# Side-chain preferences at the interface of a minibinder and a Bacillota amidohydrolase

The target was an amidohydrolase family protein from Bacillota, possibly a single domain of it: MIDWKQLPKIDAHIHLTPQDVIDANIEYDGVFITNGSIDDYIEIMKKYNIECAFIMPFNDPYVLSMDFTVETSHKNLSKMIKDKNSKFYCFADIDIRKNIKDTIKEIEKVLKLEEFIGIKIHSTNTYYPVDGFYYEKIFEYASKNNILIEIHSYPRDHLSDDVCSPSRIKNILSKYPNLRLSIAHLGGFQYEELIGLNAYFNMSAILPDMVNKLGIEKTNRILRSFGVDKLIFASDYPDSRCLKPNEIYDKYFEILEQMDFSQEEAEKICKYNALKMIGKI

The starting design was a 94-residue minibinder: MREKLTKAFDEADDEMAEEGEDDPSKLLEILFSLAGLYKQHLAGDDADLKAVMANVVELKKASESASPELKKLADDVIEEAQKALKSKGVDFKV

Structure prediction before any mutation:
């Protein structure tokens, strides 16, 4: 029986917020911001044997207003995780309201730092299509420079071309077939459109929702269809839309215990696929 | 608002791609700014309502030279922004 709770893990998709930003926004009824304490998360890491976590920004003008600018956000994030014994990596943020050349210049600057390992694009938080002109300039830059991108893909409308929909991600990959890409949330309930694409896929946010809607047996088949070598464990901590932040991991491992993965497959999903994705192995 | 912005973004992007532009058009930049301000407004914070009004004025001006299709989509965004302002007690029209 696999002990998912104690397997060595990387959580490839979390959100943490500097404490002074949390304190200044305590009345904000946000799903993520006020629950994003790094001190709380370090205790979670000990409890569930999480050796490292990847911190995702939001691309969100509202969140940026709490921390002022992308440049300030990057400095605060770096400061927050500095001296944490390489327990954290982070992804560069984007503010699409800034000139694209200035955005790329800031990305170039922070990618020289050891703690920044890629670029996060979250089209839903900007209402701007993921395959739109602004983001395409970033994909072009990333493809040319072999830089990892993680794309949020959890469309709210199953019918069509939400800004983050898999159909738009296919457009990106048709133009940049060698882009190093991580797709978050399995494409939501448009997951079929992503199967077979040259990317890594993380299960954050979607895993409980998929089980609730489709059941364990079908969820297991879907996860296997993505390929065990391309699946990545991730939680979207501290997403509190349905669970308290401290209940998220127990729910994820309750689900994963019901899957038919072997010990070797579980080790890949929990840790080694993420290490391969970021080039550490 | 989300859908109206997405349609305007798609049309503005398509027109830029056809023209081979390297930088966002002025209209696209205004749409980015307005989307950001509207996102703040939807999150329950009082956005800078003066900034929303200023961007609505600038969008109307920029749309006057846009294609008929893009102008219509920009007008749809303006209408949604005016509804949002009215819900916050600001009766503003361009």
């Amino acid at each position: 029986m696999i002990d998912w709770k104690q397997l060595p893990k990387i959580d490839a998709h979390i959100h943490l917020t500097p404490q002074d930003v949390i304190d200044a926004n305590i009345e904000y009824d946000g799903v993520f911001i006020t629950n994003g304490s790094i001190d709380d998360y370090i205790e979670i890491m000990k409890k569930y044997n999480i050796e490292c976590a990847f911190i995702m920004p939001f691309n969100d003008p509202y969140v940026l207003s709490m921390d002022f600018t992308v440049e300030t956000s990057h400095k605060n994030l770096s400061k927050m995780i500095k001296d944490k014994n390489s327990k954290f990596y982070c992804f560069a943020d984007i503010d699409i309201r800034k000139n694209i050349k200035d955005t790329i210049k800031e990305i170039e600057k922070v990618l020289k730092l050891e703690e920044f390992i890629g670029i996060k694009i979250h089209s839903t938080n900007t209402y701007y299509p993921v395959d739109g002109f602004y983001y395409e300039k970033i994909f072009e830059y990333a493809s040319k420079n072999n830089i990892l991108i993680e794309i949020h893909s959890y469309p709210r409308d199953h019918l069509s071309d939400d800004v983050c929909s898999p159909s738009r991600i296919k457009n990106i990959l048709s133009k940049y077939p060698n882009l190093r890409l991580s797709i978050a949330h399995l494409g939501g309930f448009q997951y079929e459109e992503l199967i077979g694409l040259n990317a890594y896929f993380n299960m954050s946010a979607i895993l409980p929702d998929m089980v609730n809607k489709l059941g364990i047996e079908k969820t297991n088949r879907i996860l296997r269809s993505f390929g065990v070598d391309k699946l990545i464990f991730a939680s979207d901590y501290p997403d509190s839309r349905c669970l308290k932040p401290n209940e998220i991991y127990d729910k994820y491992f309750e689900i994963l215990e019901q899957m038919d993965f072997s010990q070797e497959e579980a080790e890949k999903i929990c840790k080694y696929n993420a290490l391969k994705m970021i080039g550490k192995i | 608002m989300r859908e109206k912005l997405t349609k305007a973004f798609d049309e503005a992007d398509d027109e830029m791609a056809e023209e081979g532009e390297d930088d966002p058009s002025k209209l696209l930049e205004i749409l980015f700014s307005l989307a950001g301000l509207y996102k703040q407004h939807l999150a329950g914070d009082d956005a800078d309502l003066k900034a929303v009004m200023a961007n609505v004025v600038e969008l109307k001006k920029a749309s006057e030279s846009a294609s008929p299709e893009l102008k219509k989509l920009a007008d749809d965004v303006i209408e949604e922004a005016q509804k949002a302002l009215k819900s916050k007690g600001v009766d503003f029209k361009v």

The site centered on a target loop bearing Tyr127, Tyr128 and Pro129. It extended to Phe133 and Tyr134, to Ile96 and Arg97, and to Asp60 and Tyr62, with Lys137, Arg156 and Arg168 supplying further charges. The binder covered it with its first two helices and adjoining loops. All structures and binding outcomes here came from a structure prediction model, and none was measured experimentally.

## Helix 2 and the Tyr127 loop

Round 1 applied E21S+S33D+A35M to the starting design. The original residues only grazed the target: Glu21 at Phe133, Ser33 at Arg97, and Ala35 at Thr126 and Tyr127. The variant was strongly disfavored by the calculation. It could not be placed reliably on the target, and the marginal contacts it altered did not explain why.

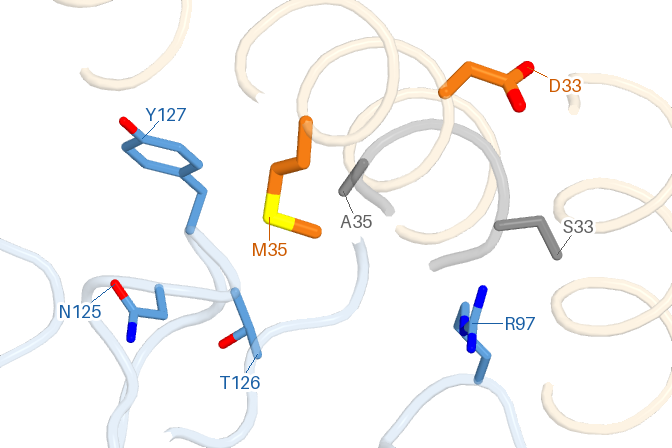
A35M and S33D near target Arg97, Asn125, Thr126 and Tyr127, with old side chains gray, new ones orange and target residues blue. Throughout, dashed lines are the polar contacts of just the one model drawn; only those that persist from model to model count as bonds in the text.

Round 2, again from the start, tested A35M+A84L. Ala35 lay at the edge of Thr126 and Tyr127, while Ala84, in helix 4, had no persistent target contact. Predicted affinity was much lower. Met35 packed against Tyr127 and Tyr128, and Leu84 stayed off the interface. The binder shifted, bringing its Leu31 onto Tyr128 but separating its Arg2 and Thr6 from Tyr127. The larger side chain at 35 may have been accommodated at the expense of helix 1.

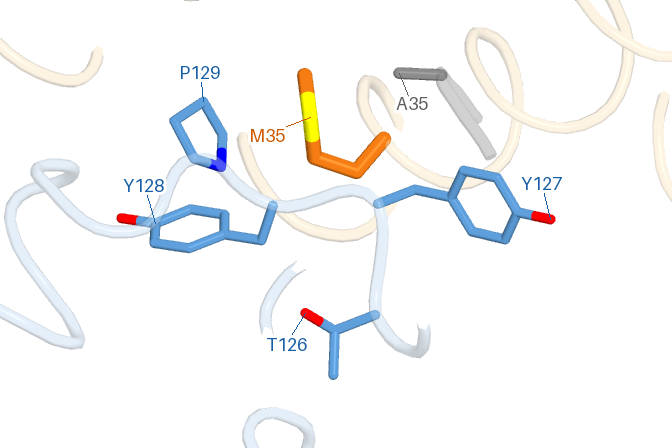
A35M with target Thr126, Tyr127, Tyr128 and Pro129, the earlier binder superposed on the variant's pose.

Round 3 introduced L27I+L42E+A84L. Of the binder residues replaced, only Leu42 reached the target, brushing Tyr127. This design was expected to be a stronger binder and became the running best, carrying all three mutations forward. Glu42 formed a hydrogen bond to Tyr127, although Thr6 lost its bond to that residue's backbone. A carboxylate suits a tyrosine hydroxyl, making L42E a plausible contributor, but Ile27 and Leu84 could have acted through the binder's fold without touching the target.

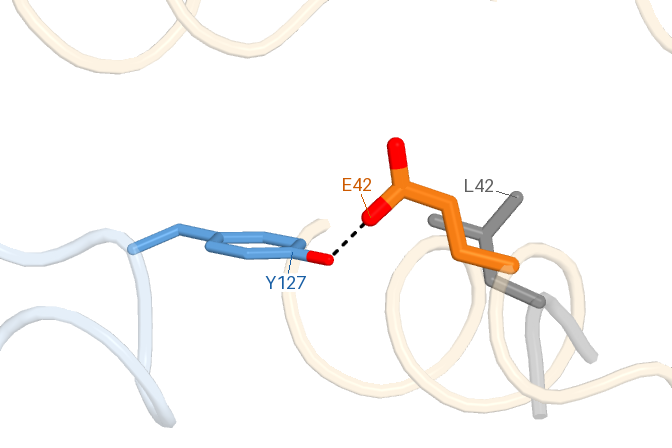
L42E beside target Tyr127.

In round 4, E3L+Y38L replaced the binder's Glu3, which skimmed Leu159, and Tyr38, which rested against Tyr127. The calculation disfavored the pair by a wide margin and gave no dependable binding geometry. Leucine may have been a poor substitute for the broad ring at 38, though its effect was not separated from that of E3L.

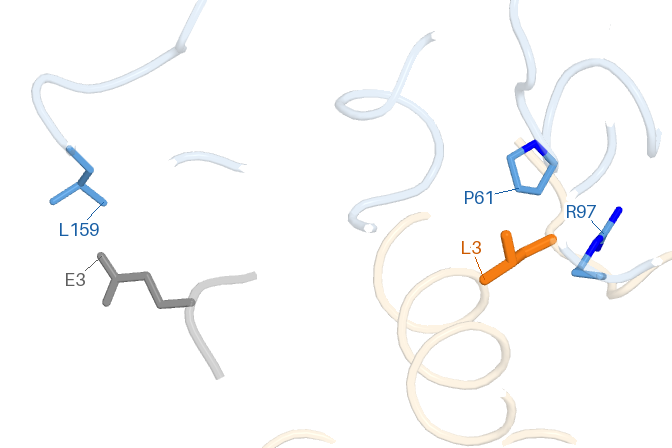
E3L on the earlier design's pose, with target Pro61, Arg97 and Leu159.

## The contacts around Asp60 and Tyr127

Round 5 combined F9I+A35H+K39F. The binder's Phe9 had lain across Tyr127, Tyr128 and Pro129, and Ala35 against Tyr127. Lys39 had formed a salt bridge with Asp60 and a hydrogen bond with Asn125 while also packing on Tyr127. A far weaker binder was predicted, with no well-defined complex. Phenylalanine cannot reproduce lysine's polar bonds, and isoleucine offers less flat surface than phenylalanine, so several losses may have coincided.

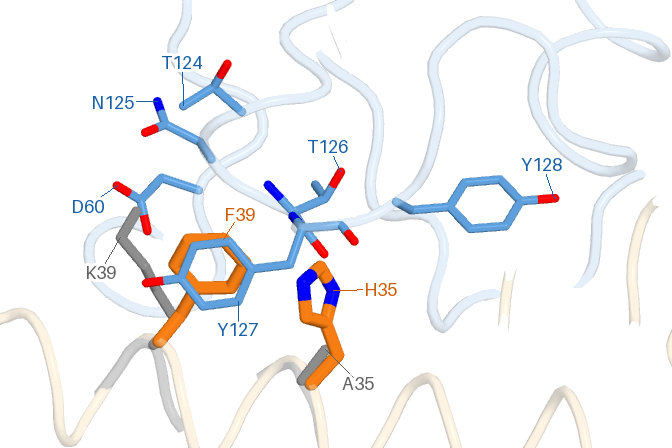
K39F and A35H on the earlier design's pose, with target Asp60 and the stretch from Thr124 to Tyr128.

Round 6 tried L5A+E21Y+K39E. Binder Leu5 was in light contact with Tyr127, as was Glu21 with Phe133 and Lys137, while Lys39 held its bonds to Asp60 and Asn125. Predicted affinity fell sharply, and the binder's placement became uncertain. Glutamate at 39 would have confronted Asp60 with a like charge. Both substitutions at 39 were thus consistent with a need for a cation, although neither was tested alone.

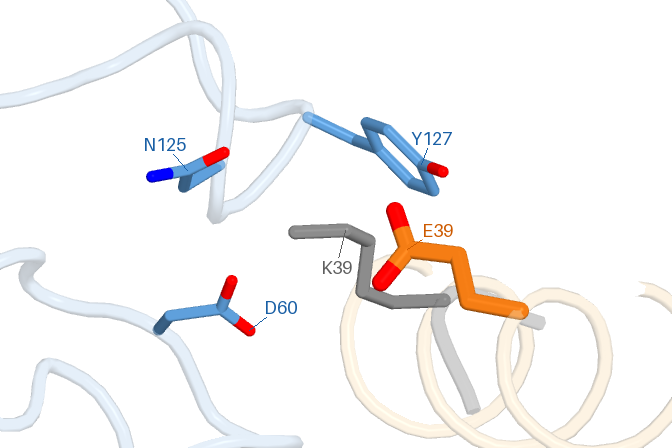
K39E on the earlier design's pose, with target Asp60, Asn125 and Tyr127.

The mutations of round 7, L5N+E42N, altered two binder neighbors of Tyr127: Leu5, which glanced off it, and Glu42, its hydrogen-bond partner. The result was heavily disfavored by the calculation. The binder adopted another pose, in which Asn42 lay against Arg156 and Asn5 had no lasting contact. Short, neutral amides may have provided too little reach and nonpolar surface to hold Tyr127.

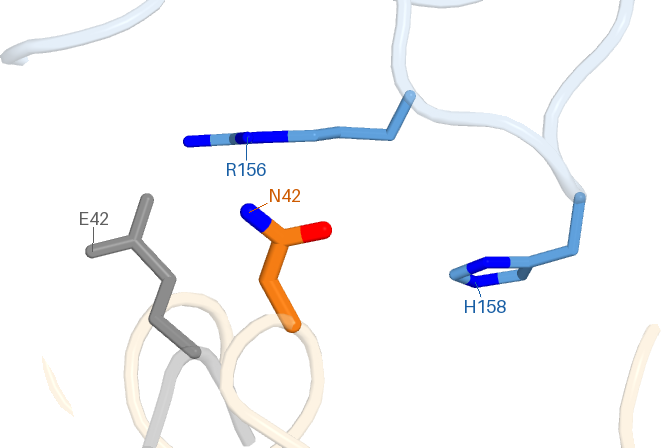
E42N with target Arg156 and His158, the earlier binder superposed on the variant's pose.

## The Ile96 patch and the Arg156 edge

Round 8 paired E3V+F32M. Binder Glu3 was only a marginal neighbor of Leu159, whereas Phe32 nestled among Ile96, Arg97, Tyr128 and Tyr134. The variant was expected to bind much more weakly, and no credible pose emerged. Methionine is hydrophobic but flexible and may have filled this patch less well than a ring. Valine, which forms helices poorly, could also have contributed.

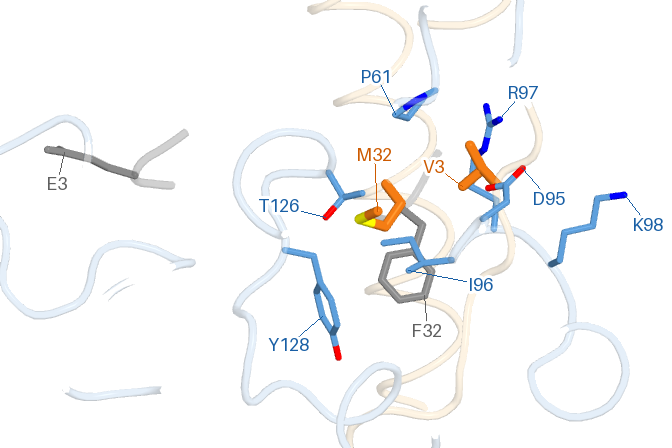
F32M and E3V on the earlier design's pose, with target residues including Ile96, Arg97, Thr126 and Tyr128.

Round 9 made the single mutation R2W. The binder's Arg2 had packed against Tyr127 with its positive charge close to that of Arg156. Predicted affinity was far lower, and the model found no trustworthy arrangement of the chains. Removing the like charge was therefore insufficient; the rigid indole may have fitted badly where a slender side chain had been.

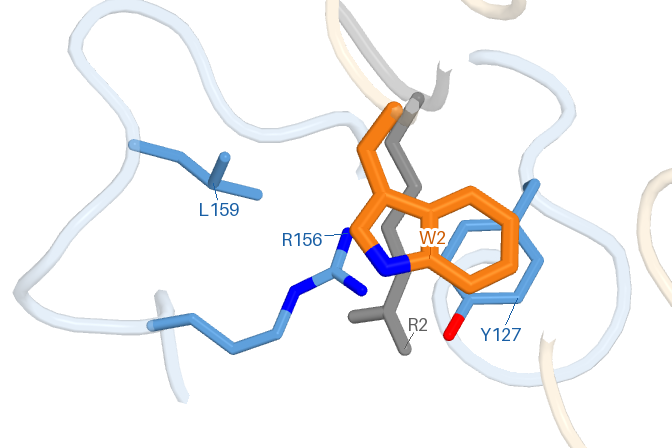
R2W with target Tyr127, Arg156 and Leu159.

Round 10 tested R2T+L5D+D23S. Besides Arg2, between Tyr127 and Arg156, it replaced Leu5, at the margin of Tyr127, and Asp23, which lightly met the target's Asn99 and Phe133. The calculation strongly disfavored this combination. The binder docked differently, with none of the new residues in sustained contact. Shortening the side chains at 2 and 5 perhaps deprived Tyr127 of cover from helix 1.

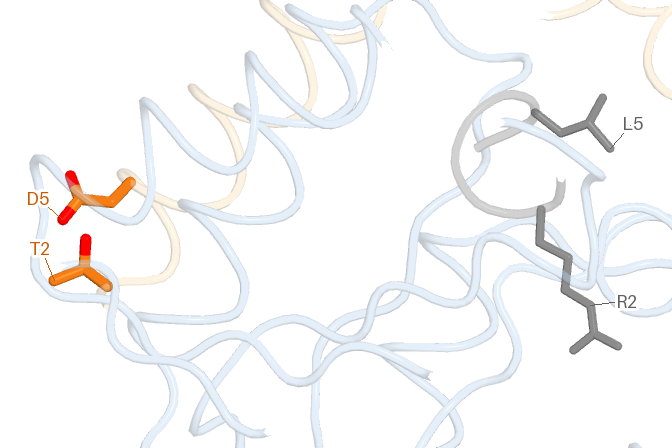
R2T and L5D, the earlier binder superposed on the variant's pose, with no target residue near enough to draw.

Round 11 changed the same arginine, packed on Tyr127 and near Arg156, by R2E alone. Predicted affinity was higher, and the variant replaced the round 3 design as the running best. Glu2 retained the Tyr127 packing and formed a salt bridge with Arg156. Elsewhere, Lys39 gained packing against Asn125. Turning repulsion into attraction with an unbranched side chain probably outweighed two costs: Glu2 lay near the target's Asp162, and Glu42 lost its hydrogen bond to Tyr127.

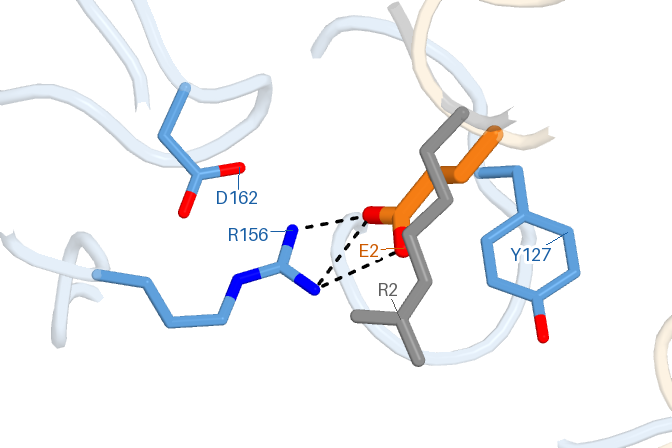
R2E with target Tyr127, Arg156 and Asp162.

In round 12, E3Q+T6Y+D23L was applied to this design, in which binder Glu3 packed on Leu159, Thr6 sat against Val163, and Asp23 just reached Phe133. The variant was expected to be a much weaker binder. It took up a different pose, and none of the substituted residues engaged the target consistently. Tyrosine may have been too large for the space beside Val163, but the other mutations could not be excluded as causes.

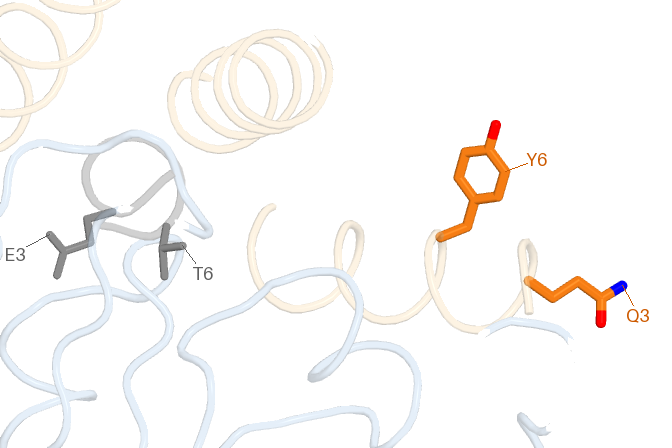
T6Y and E3Q, the earlier binder superposed on the variant's pose, with no target residue near enough to draw.

## The center of the interface

Round 13 introduced A35M+L73A. Binder Ala35 now packed on Tyr127, while Leu73, in helix 4, had no regular target contact. The calculation favored the pair, and both mutations passed into the new running best. Met35 reached Pro61, Ile96, Thr126 and Tyr127. Hydrogen bonds returned from Thr6 to the Tyr127 backbone and from Glu42 to Tyr127, and Lys39 bonded to the Asn125 backbone. Packing was lost between Glu3 and Leu159 and between Lys39 and Asp60, though the latter pair kept their salt bridge.

Methionine seemed to fill space that alanine had left open. Yet A35M had also been present in the strongly disfavored variants of rounds 1 and 2, so any benefit probably depended on context, whether the mutations accumulated since then or an adjustment of the fold by L73A.

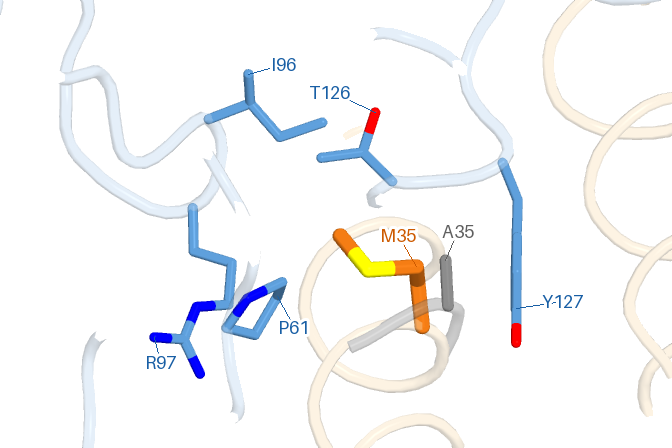
A35M with target Pro61, Ile96, Arg97, Thr126 and Tyr127.

Round 14 examined D13L+F32E. The binder's Asp13 had hydrogen-bonded to Tyr128 and the Phe133 backbone, packing against both residues and Gly132. Phe32 had occupied the patch formed by Ile96, Arg97, Tyr128 and Tyr134. Predicted affinity dropped steeply, and the complex was no longer modeled with confidence. Leucine could not accept aspartate's hydrogen bonds, and glutamate put a charge on a largely nonpolar surface; either might have sufficed.

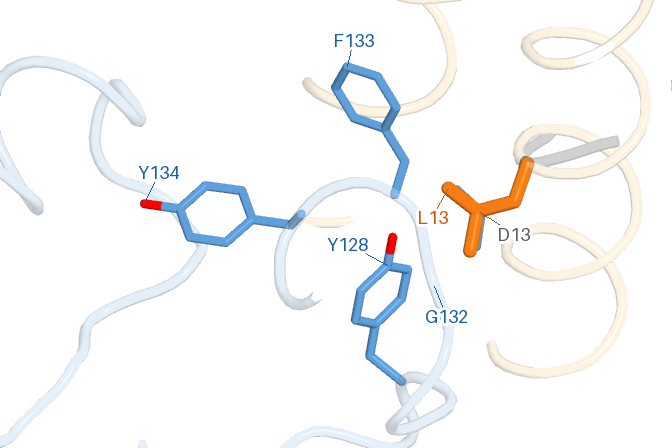
D13L on the earlier design's pose, with target Tyr128, Gly132, Phe133 and Tyr134.

Round 15 applied F32E by itself, removing the ring from Ile96, Arg97, Tyr128 and Tyr134 while keeping Asp13. This too was expected to be a far weaker binder, without a reliable pose. The nearby Arg97 apparently could not compensate for lost aromatic packing, an interpretation that also fitted the methionine variant of round 8. The cost of D13L alone remained unknown.

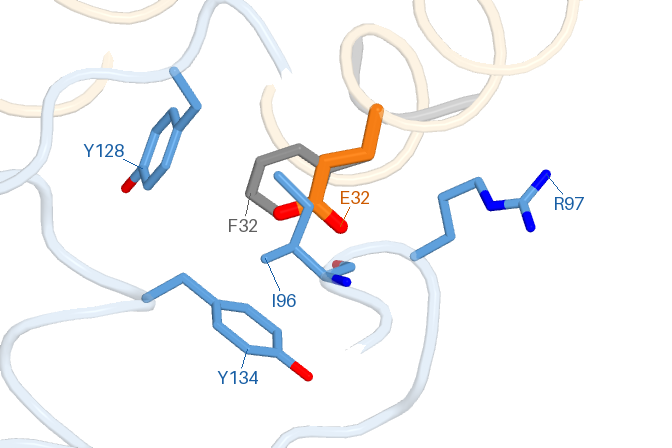
F32E on the earlier design's pose, with target Ile96, Arg97, Tyr128 and Tyr134.

## Requirements of the site

The best design overall came from round 13 and carried R2E+L27I+A35M+L42E+L73A+A84L. Its interface was modeled with confidence, and its predicted affinity was far higher than that of the start.

Its sequence was: MEEKLTKAFDEADDEMAEEGEDDPSKILEILFSLMGLYKQHEAGDDADLKAVMANVVELKKASESASPELKKAADDVIEEAQKLLKSKGVDFKV

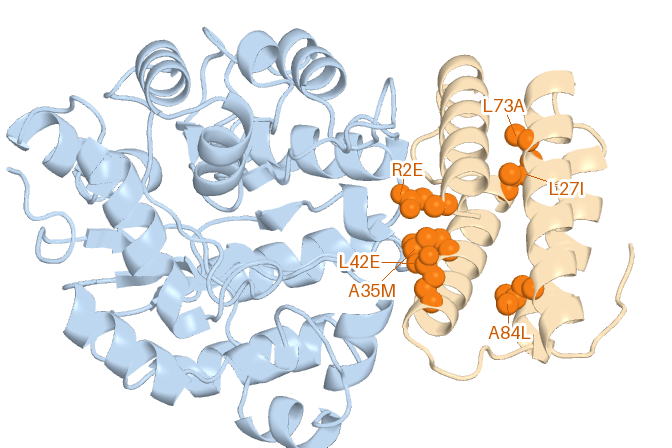
The final complex, with the target pale blue, the binder pale orange and side chains differing from the start as orange spheres.

The predictions favored a binder that enclosed the target's Tyr127 and Tyr128 with aromatic residues at 9, 32 and 38, supported by Leu5 and, in the final background, a flexible methionine at 35. Around this core they favored matched polar groups: glutamate at 2 for Arg156, lysine at 39 for Asp60 and Asn125, glutamate at 42 for Tyr127, a compact threonine at 6, and aspartate at 13 for Tyr128 and the Phe133 backbone. Salt bridges from Asp10 to Arg168 and Asp22 to Lys137, and packing on the target's Phe133 and Tyr62, completed the modeled interface, though their importance was not tested directly.

The clearest choices to avoid, each disfavored as a single mutation, were tryptophan at 2 and glutamate at 32. With less certainty, because they came in combinations, the predictions also argued against losing the rings at 9, 32 and 38, removing the cation at 39 or the carboxylate at 13, adding bulk at 6, and shortening the side chains around Tyr127.